The target was TatB, a preprotein translocase subunit from Bacillota, or possibly one domain of it. Its site spanned several strands, one face of a helix and a group of charged loops.

Target sequence: MSENKYFIDARGRNCPEPVLLTRKALNSFSGEKIEVAVDSPTARENVIRMVKNKGYKISVEEKEGEYYLTITR

Starting antibody Fv: VH: EVQLVESGGGLVQPGGSLRLSCAASGYTFRLYAIHWVRQAPGKGLEWIGGILPLIGYIIFSPKFKGRFTISADTSKNTAYLQMNSLRAEDTAVYYCARTEYRSGFDYWGQGTLVTVSS VL: DIQMTQSPSSLSASVGDRVTITCRASSSIYRNDLHWYQQKPGKAPKLLIYSTSNLQSGVPSRFSGSRSGTDFTLTISSLQPEDFATYYCQQYRYYITFGQGTKVEIK

Structure prediction before any mutation:
């Protein structure tokens, strides 16, 4: 079994782009893990809401005003 | 076997344009970022930008914004670097390189030489 | 923007020597996303170490990487003839930047 990981750096992008990029990845990527980097609380909350509404698990790490969102199935 | 092959380099006059291609094979093209990196003669490595073909997301060095563009055609497993308004300081070997996730550039092409001179 | 300053710019060493190359970041990088490359003349760079300390497949165990704060180190425990090359570090935060390179030459 191979592990597949996908990364999206959405820092510096205005809403709604972080959510849209994350949704595109969720629809197109069939691997185990997607990581998304964002740099605003608004982008963080919007991605979390969309991800949870689709039934995925999500964890958040915060460092220096940036948020690293790990999405798993 | 993973392979990246750059093409399209050559001699061009200042102010000219050139399109480089990075033909990829041996892996699922859309799942890996493709980046362009150049190296002027006797100098170090310089990142230009990259693309995530799966979702069409492009990241660019601010230095090259406005003169260079990056694209990909997933039906041809090929990434492109369009270079416009070329200057002598753009003379370099141009590499494409791939990465999975955040794990560095694990495969590179052989490079293609671009020479900008009158 | 994060600048990567490598030291030394060049060094001369003998086969069997322990060689240490340092990369200093001007500010925090993204997680541990610092990578090391080896480049020989006329060739593309080759990934040696990714994410600070992980050896790329096929890279000899004499290569190792470590970190202290914003200082990152590539160590070659016993230099071999095929290790004479130029070495680059590369970071990722917002934009990708490379260090200026360290040339390792035969003494």
């Amino acid at each position: 079994m191979s592990e597949n990981k996908y990364f999206i750096d959405a820092r510096g992008r205005n809403c709604p782009e972080p959510v849209l990029l994350t949704r595109k990845a969720l629809n197109s990527f069939s691997g185990e893990k997607i990581e998304v980097a964002v740099d605003s609380p608004t982008a963080r909350e919007n991605v979390i809401r969309m991800v949870k509404n689709k039934g995925y698990k999500i964890s958040v790490e915060e460092k220096e005003g940036e948020y690293y969102l790990t999405i798993t199935r | 076997e993973v392979q990246l092959v750059e093409s399209g380099g050559g001699l061009v006059q200042p102010g000219g344009s050139l399109r480089l291609s990075c033909a990829a094979s041996g892996y699922t093209f859309r799942l890996y970022a493709i980046h362009w990196v150049r190296q002027a003669p006797g100098k170090g490595l310089e990142w230009i930008g990259g693309i995530l073909p799966l979702i069409g997301y492009i990241i660019f060095s601010p230095k090259f914004k406005g003169r260079f563009t990056i694209s990909a055609d997933t039906s041809k497993n090929t990434a492109y670097l369009q270079m416009n308004s070329l200057r002598a300081e753009d003379t370099a070997v141009y590499y494409c390189a791939r990465t999975e996730y955040r794990s560095g550039f694990d495969y590179w092409g052989q490079g293609t030489l671009v020479t900008v001179s009158s | 923007d994060i600048q990567m300053t490598q030291s030394p710019s060049s060094l001369s060493a003998s086969v069997g020597d322990r060689v240490t190359i340092t990369c200093r970041a001007s500010s925090s990088i993204y997680r541990n996303d610092l990578h090391w490359y080896q480049q020989k003349p006329g060739k593309a760079p080759k990934l040696l170490i990714y994410s600070t300390s992980n050896l790329q497949s096929g890279v000899p165990s004499r290569f190792s990487g470590s970190r202290s704060g914003t200082d990152f180190t590539l160590t070659i425990s016993s230099l071999q003839p095929e290790d004479f090359a130029t070495y680059y570090c590369q970071q990722y935060r917002y934009y990708i930047t490379f260090g200026q390179g360290t040339k390792v030459e035969i003494k």

HC and LC mark the binder's heavy and light chains, and residues without either label belong to the target. Numbering is sequential along each chain and follows no antibody scheme. All structures and binding outcomes here were computed, not measured.

## Variant 1: HC 54, LC 31 and 93

HC p.Leu54Val + LC p.Arg31Gly + LC p.Arg93Tyr made for a far worse predicted binder than the starting design. LC Arg31 had formed salt bridges with Glu35 and Glu61, and LC Arg93 with Glu64 and Glu66, while HC Leu54 had rested on Tyr6, Ser28 and Phe29. The variant could not be placed reliably. Removing positive charge opposite these glutamates was a plausible cause, although the shorter valine may also have contributed.

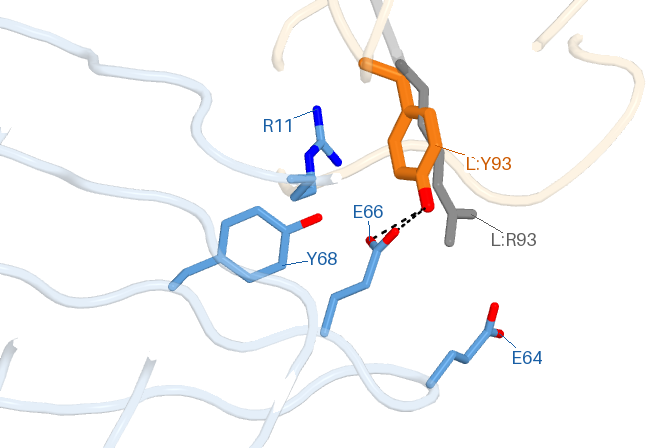
LC p.Arg93Tyr near Arg11, Glu64 and Glu66, with the old side chain gray, the new one orange and target residues blue. These views use one predicted model apiece and draw its polar contacts as dashes; the description keeps to bonds found in a majority of the models.

## Variant 2: HC 52, 54 and 57

With HC p.Leu52Lys + HC p.Leu54Phe + HC p.Tyr57His, predicted engagement faded sharply. In CDR-H2, HC Tyr57 had packed against Ile8 and Leu21 and hydrogen-bonded to Arg13 and the Asp9 backbone. No trustworthy complex emerged. Histidine may have lacked that reach, while lysine introduced a charge where HC Leu52 had grazed the aromatic Tyr6 and Phe7.

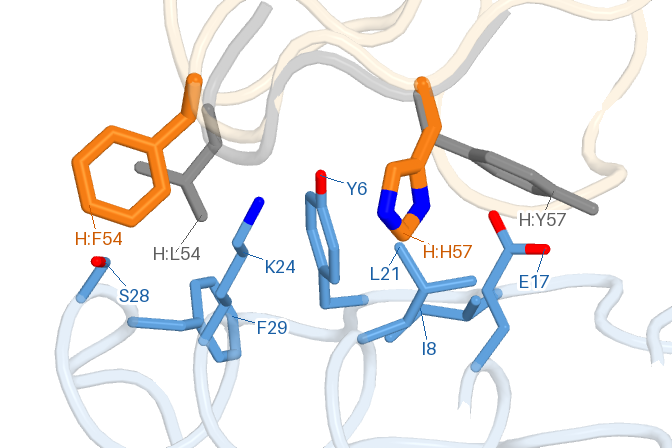
HC p.Tyr57His + HC p.Leu54Phe, overlaid on the earlier pose near Tyr6, Ile8, Leu21 and Phe29.

## Variant 3: HC 52, 58 and 101

Once HC p.Leu52Ile + HC p.Ile58Val + HC p.Tyr101Leu were made, the modelled grip was looser than the running best's. In CDR-H3, HC Tyr101 had lain along Lys5, Tyr6 and Phe7 and hydrogen-bonded to Glu35, whereas leucine reached only Met1 and Phe7. The binder shifted, HC Val58 lacked the earlier backbone bond to Arg13, and HC Ile55 left Ile8 and Leu21. New contacts, including a salt bridge from HC Arg30 to Glu3, apparently did not compensate.

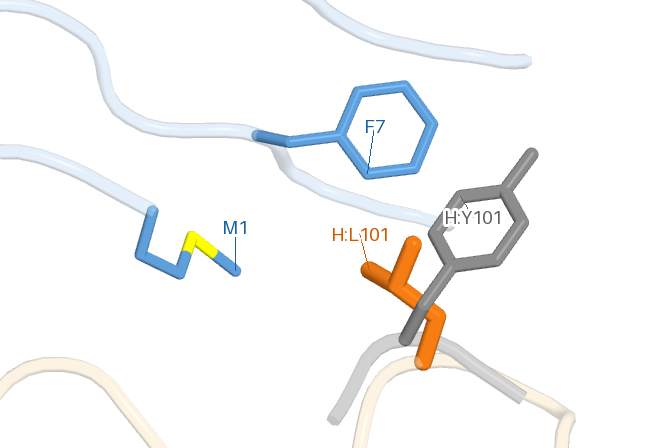
HC p.Tyr101Leu beside Met1 and Phe7, with the old binder overlaid on the new pose.

## Variant 4: HC 57 and 102, LC 28

Computed affinity following HC p.Tyr57Trp + HC p.Arg102Thr + LC p.Ser28Ala turned out much lower. HC Arg102 had leaned on Phe7 and paired with Glu35, and LC Ser28 had hydrogen-bonded to Glu64. The new geometry was uncertain, but threonine could supply no salt bridge, alanine had no hydroxyl, and tryptophan may have fitted the tyrosine's space poorly.

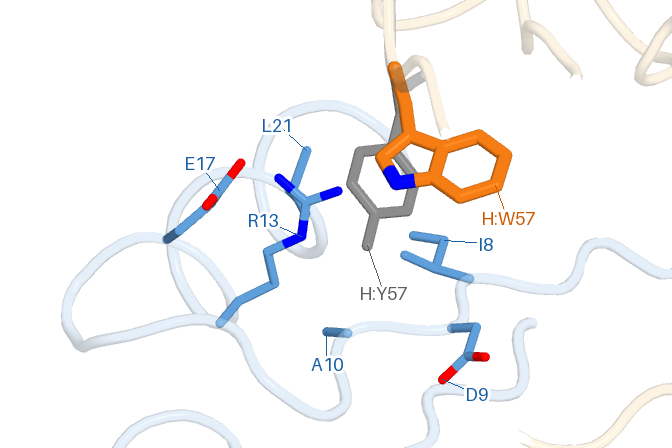
HC p.Tyr57Trp, overlaid on the earlier pose near Ile8, Asp9, Arg13 and Leu21.

## Variant 5: HC 31 and 102, LC 93

Once HC p.Leu31Tyr + HC p.Arg102Asn + LC p.Arg93Pro were in the sequence, expected affinity fell steeply. HC Leu31 had contacted Phe29, and both arginines had paired with glutamates. Without a dependable structure, the lost charges were reasonable suspects, as was proline's constraint on the CDR-L3 backbone.

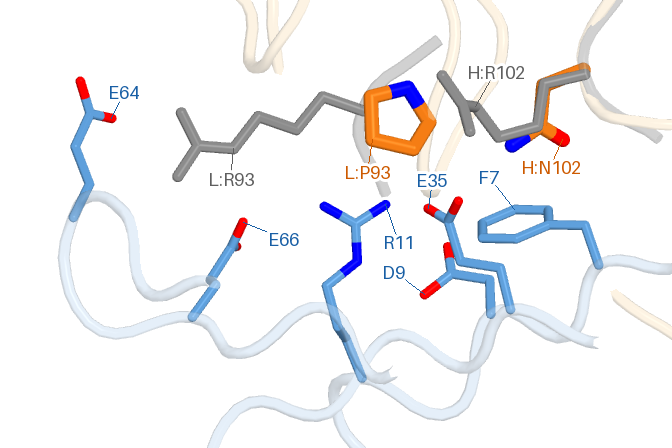
LC p.Arg93Pro + HC p.Arg102Asn, overlaid on the earlier pose near Phe7, Glu35, Glu64 and Glu66.

## Variant 6: HC 31 and 58, LC 92

In the HC p.Leu31Pro + HC p.Ile58Met + LC p.Tyr92Phe variant, predicted recognition was far poorer. LC Tyr92 had packed on Phe7 and hydrogen-bonded to Asp9, a bond phenylalanine's side chain could not make. Proline may also have distorted CDR-H1 beside Phe29. No clear binding arrangement was found to distinguish these explanations.

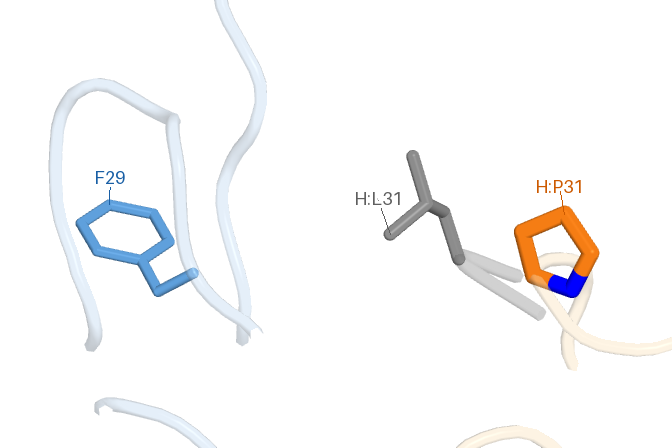
HC p.Leu31Pro beside Phe29.

## Variant 7: HC 55, LC 30 and 31

HC p.Ile55Leu + LC p.Tyr30Asp + LC p.Arg31Lys made for a much weaker predicted binder. HC Ile55 had nestled among Ile8, Leu21, Lys24 and Ala25. LC Tyr30 had touched Phe7, Arg11, Ala37 and Tyr68 and hydrogen-bonded to Glu35. The new contacts were unresolved. Aspartate may have been repelled by Glu35, though the two conservative mutations could not be excluded.

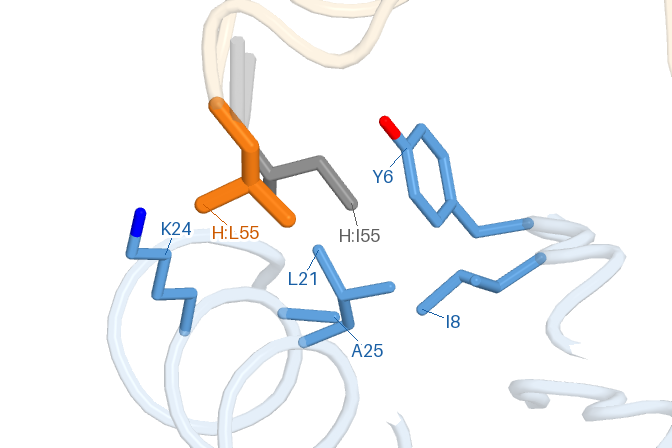
HC p.Ile55Leu, overlaid on the earlier pose among Ile8, Leu21, Lys24 and Ala25.

## Variant 8: HC 57 and 102, LC 93

The HC p.Tyr57Lys + HC p.Arg102Tyr + LC p.Arg93His variant's modelled engagement faded badly. Its placement was unreliable, leaving only chemical inference. Lysine put a positive charge where tyrosine had bonded to Arg13, and neither tyrosine nor a mostly neutral histidine was likely to replace the arginines' salt bridges.

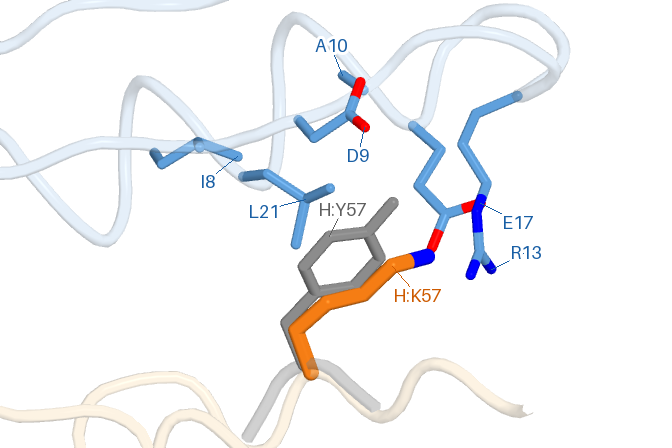
HC p.Tyr57Lys, overlaid on the earlier pose near Asp9, Arg13, Glu17 and Leu21.

## Variant 9: HC 100 and 102, LC 93

After HC p.Glu100Asp + HC p.Arg102Ser + LC p.Arg93Lys, the binder was predicted to grip far more loosely than the running best. HC Glu100 had only brushed Glu3, and lysine preserved the charge facing Glu64 and Glu66. Serine's inability to replace HC Arg102 against Phe7 and Glu35 was therefore a tempting explanation, but no credible complex was available to check it.

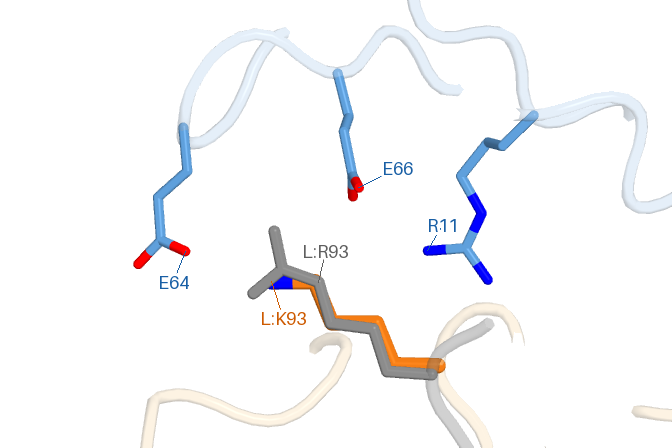
LC p.Arg93Lys, overlaid on the earlier pose near Arg11, Glu64 and Glu66.

## Variant 10: HC 31 and 54, LC 28

Predicted affinity following HC p.Leu31Phe + HC p.Leu54Gly + LC p.Ser28Leu came out far lower. Glycine gave up the leucine's packing on Tyr6 and Phe29 and scarcely reached Ser28. HC Phe31 met Asn4 and Tyr6 instead of Phe29, while LC Leu28 traded the Glu64 hydrogen bond for packing on Lys63. HC Ile55 also lost Leu21, and HC Tyr57 its bond to Arg13. Uncovering this hydrophobic surface probably contributed to the drop.

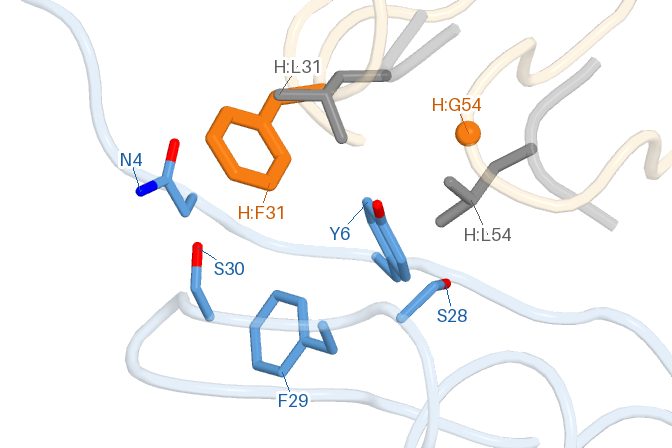
HC p.Leu31Phe + HC p.Leu54Gly near Asn4, Tyr6, Ser28 and Phe29.

## Variant 11: HC 30, LC 92 and 94

With HC p.Arg30Lys + LC p.Tyr92Ser + LC p.Tyr94Ser in the sequence, predicted affinity was higher, and this variant replaced the starting design as the running best. LC Ser92 gave up the tyrosine's Phe7 packing and Asp9 bond. LC Ser94 exchanged a bond to Glu66 for hydrogen bonds from its own backbone to Asp9 and to the backbone of Arg11. Smaller side chains may have let CDR-L3 settle against this stretch. HC position 30 made no lasting contact before or after, though no mutation was tested alone.

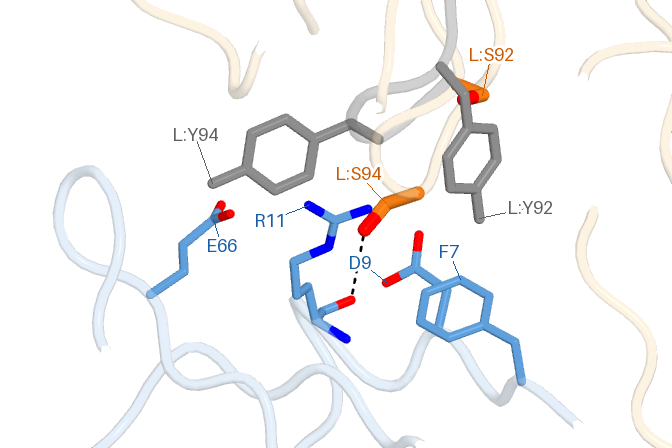
LC p.Tyr94Ser + LC p.Tyr92Ser near Phe7, Asp9, Arg11 and Glu66.

## Variant 12: HC 59 and 102, LC 93

In the HC p.Ile59Phe + HC p.Arg102Lys + LC p.Arg93Ile variant, computed recognition was much poorer than in the new running best. HC Ile59 had merely skimmed Arg13, but HC Arg102 had bridged to Glu35 and LC Arg93 to Glu66. No convincing structure resulted. Isoleucine could not pair with an acid, and lysine may not have reproduced arginine's packing on Phe7 and Tyr68.

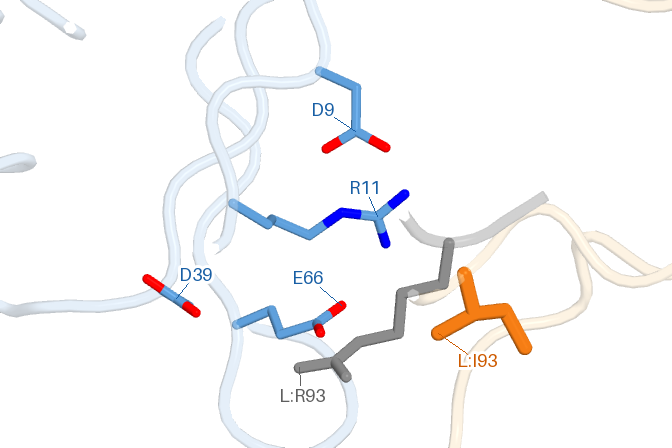
LC p.Arg93Ile, overlaid on the earlier pose near Arg11, Asp39 and Glu66.

## Variant 13: HC 31, 55 and 100

HC p.Leu31Trp + HC p.Ile55Trp + HC p.Glu100Tyr made for a far worse binder in the prediction. HC Leu31 had rested on Glu3 and Phe29, and HC Ile55 against Ile8 and the helix, while HC Glu100 had no stable partner. The variant's position remained uncertain, but the tryptophans may have been too bulky for surfaces that accommodated aliphatic side chains.

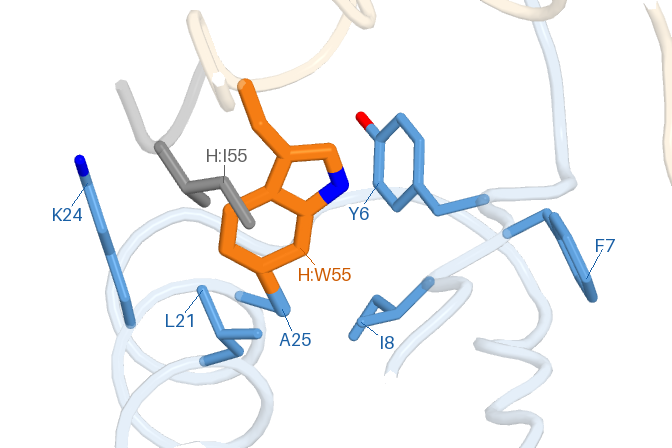
HC p.Ile55Trp among Ile8, Leu21, Lys24 and Ala25.

## Variant 14: HC 101, LC 30 and 32

With HC p.Tyr101Phe + LC p.Tyr30Arg + LC p.Asn32Asp, predicted engagement intensified, and all three mutations were carried forward. HC Phe101 lost the hydrogen bond to Glu35 but packed on Met1, Phe7 and Glu35. Taken with the earlier leucine variant, this suggested that the ring mattered more than the hydroxyl. LC Arg30 kept the tyrosine's contacts with Lys63 and Tyr68, adding packing on Glu64 and a hydrogen bond to Tyr68. LC Asp32 lightly touched Lys63, perhaps offsetting the repulsion between that lysine and the new arginine. The individual contributions remained unknown.

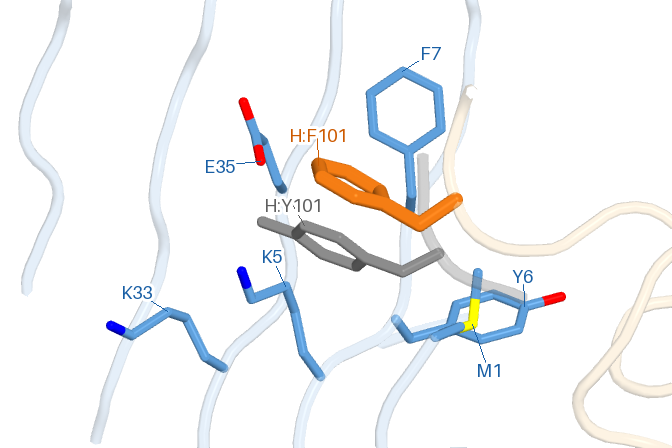
HC p.Tyr101Phe near Met1, Tyr6, Phe7 and Glu35.

## Variant 15: LC 30, 33 and 93

Once LC p.Arg30Lys + LC p.Asp33Glu + LC p.Arg93Glu were made, the modelled grip was far looser than the running best's. LC Lys30 retained only the Glu64 contact, while LC Glu33 preserved the salt bridge to Arg11. LC Glu93 lost the arginine's bridges to Asp39 and Glu66 and instead sat close to the like-charged Glu66, a likely penalty. Framework LC Arg67 also lost its bridge to Glu64, and the mutations were not kept.

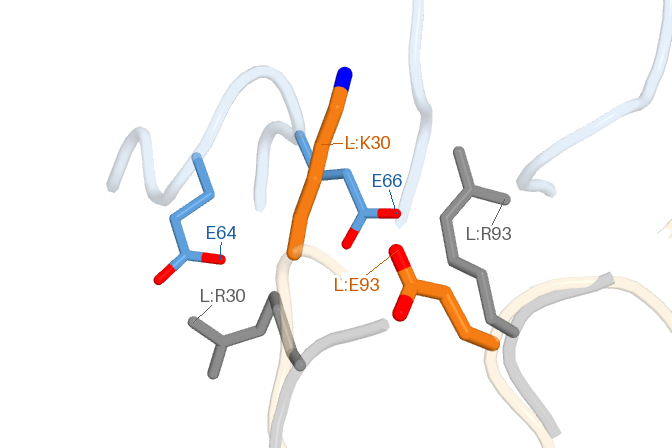
LC p.Arg30Lys + LC p.Arg93Glu near Glu64 and Glu66, with the old binder overlaid on the new pose.

## The resulting design

Variant 14 was the overall best, with predicted binding far better than the start's. It carried HC p.Arg30Lys + HC p.Tyr101Phe + LC p.Tyr30Arg + LC p.Asn32Asp + LC p.Tyr92Ser + LC p.Tyr94Ser.

Final sequence: VH: EVQLVESGGGLVQPGGSLRLSCAASGYTFKLYAIHWVRQAPGKGLEWIGGILPLIGYIIFSPKFKGRFTISADTSKNTAYLQMNSLRAEDTAVYYCARTEFRSGFDYWGQGTLVTVSS VL: DIQMTQSPSSLSASVGDRVTITCRASSSIRRDDLHWYQQKPGKAPKLLIYSTSNLQSGVPSRFSGSRSGTDFTLTISSLQPEDFATYYCQQSRSYITFGQGTKVEIK

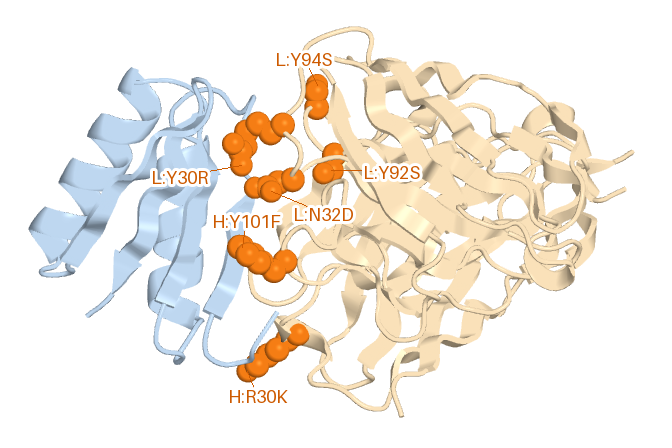
The final complex, with the target pale blue, the binder pale orange and side chains differing from the start as orange spheres.

Because mutations came in groups, preferences at single positions were inferences. On the heavy chain, the predictions favored medium-sized aliphatic side chains: HC Leu31 and HC Leu54 around Phe29, and HC Ile55 against Leu21, Lys24 and Ala25. Aromatic rings suited HC position 57, on Leu21, and HC position 101, on Phe7, with HC Arg102 alongside on Tyr68.

On the light chain, they favored complementary charges, with LC Arg93 facing Asp39 and Glu66, LC Arg30 and LC Arg67 near Glu64, and LC Asp33 facing Arg11. Small polar residues suited LC positions 92 and 94. The predictions disfavored every combination that replaced HC Leu54, HC Tyr57, HC Arg102 or LC Arg93, as well as those that put large aromatics at HC positions 31 and 55 or acids opposite the target's glutamates.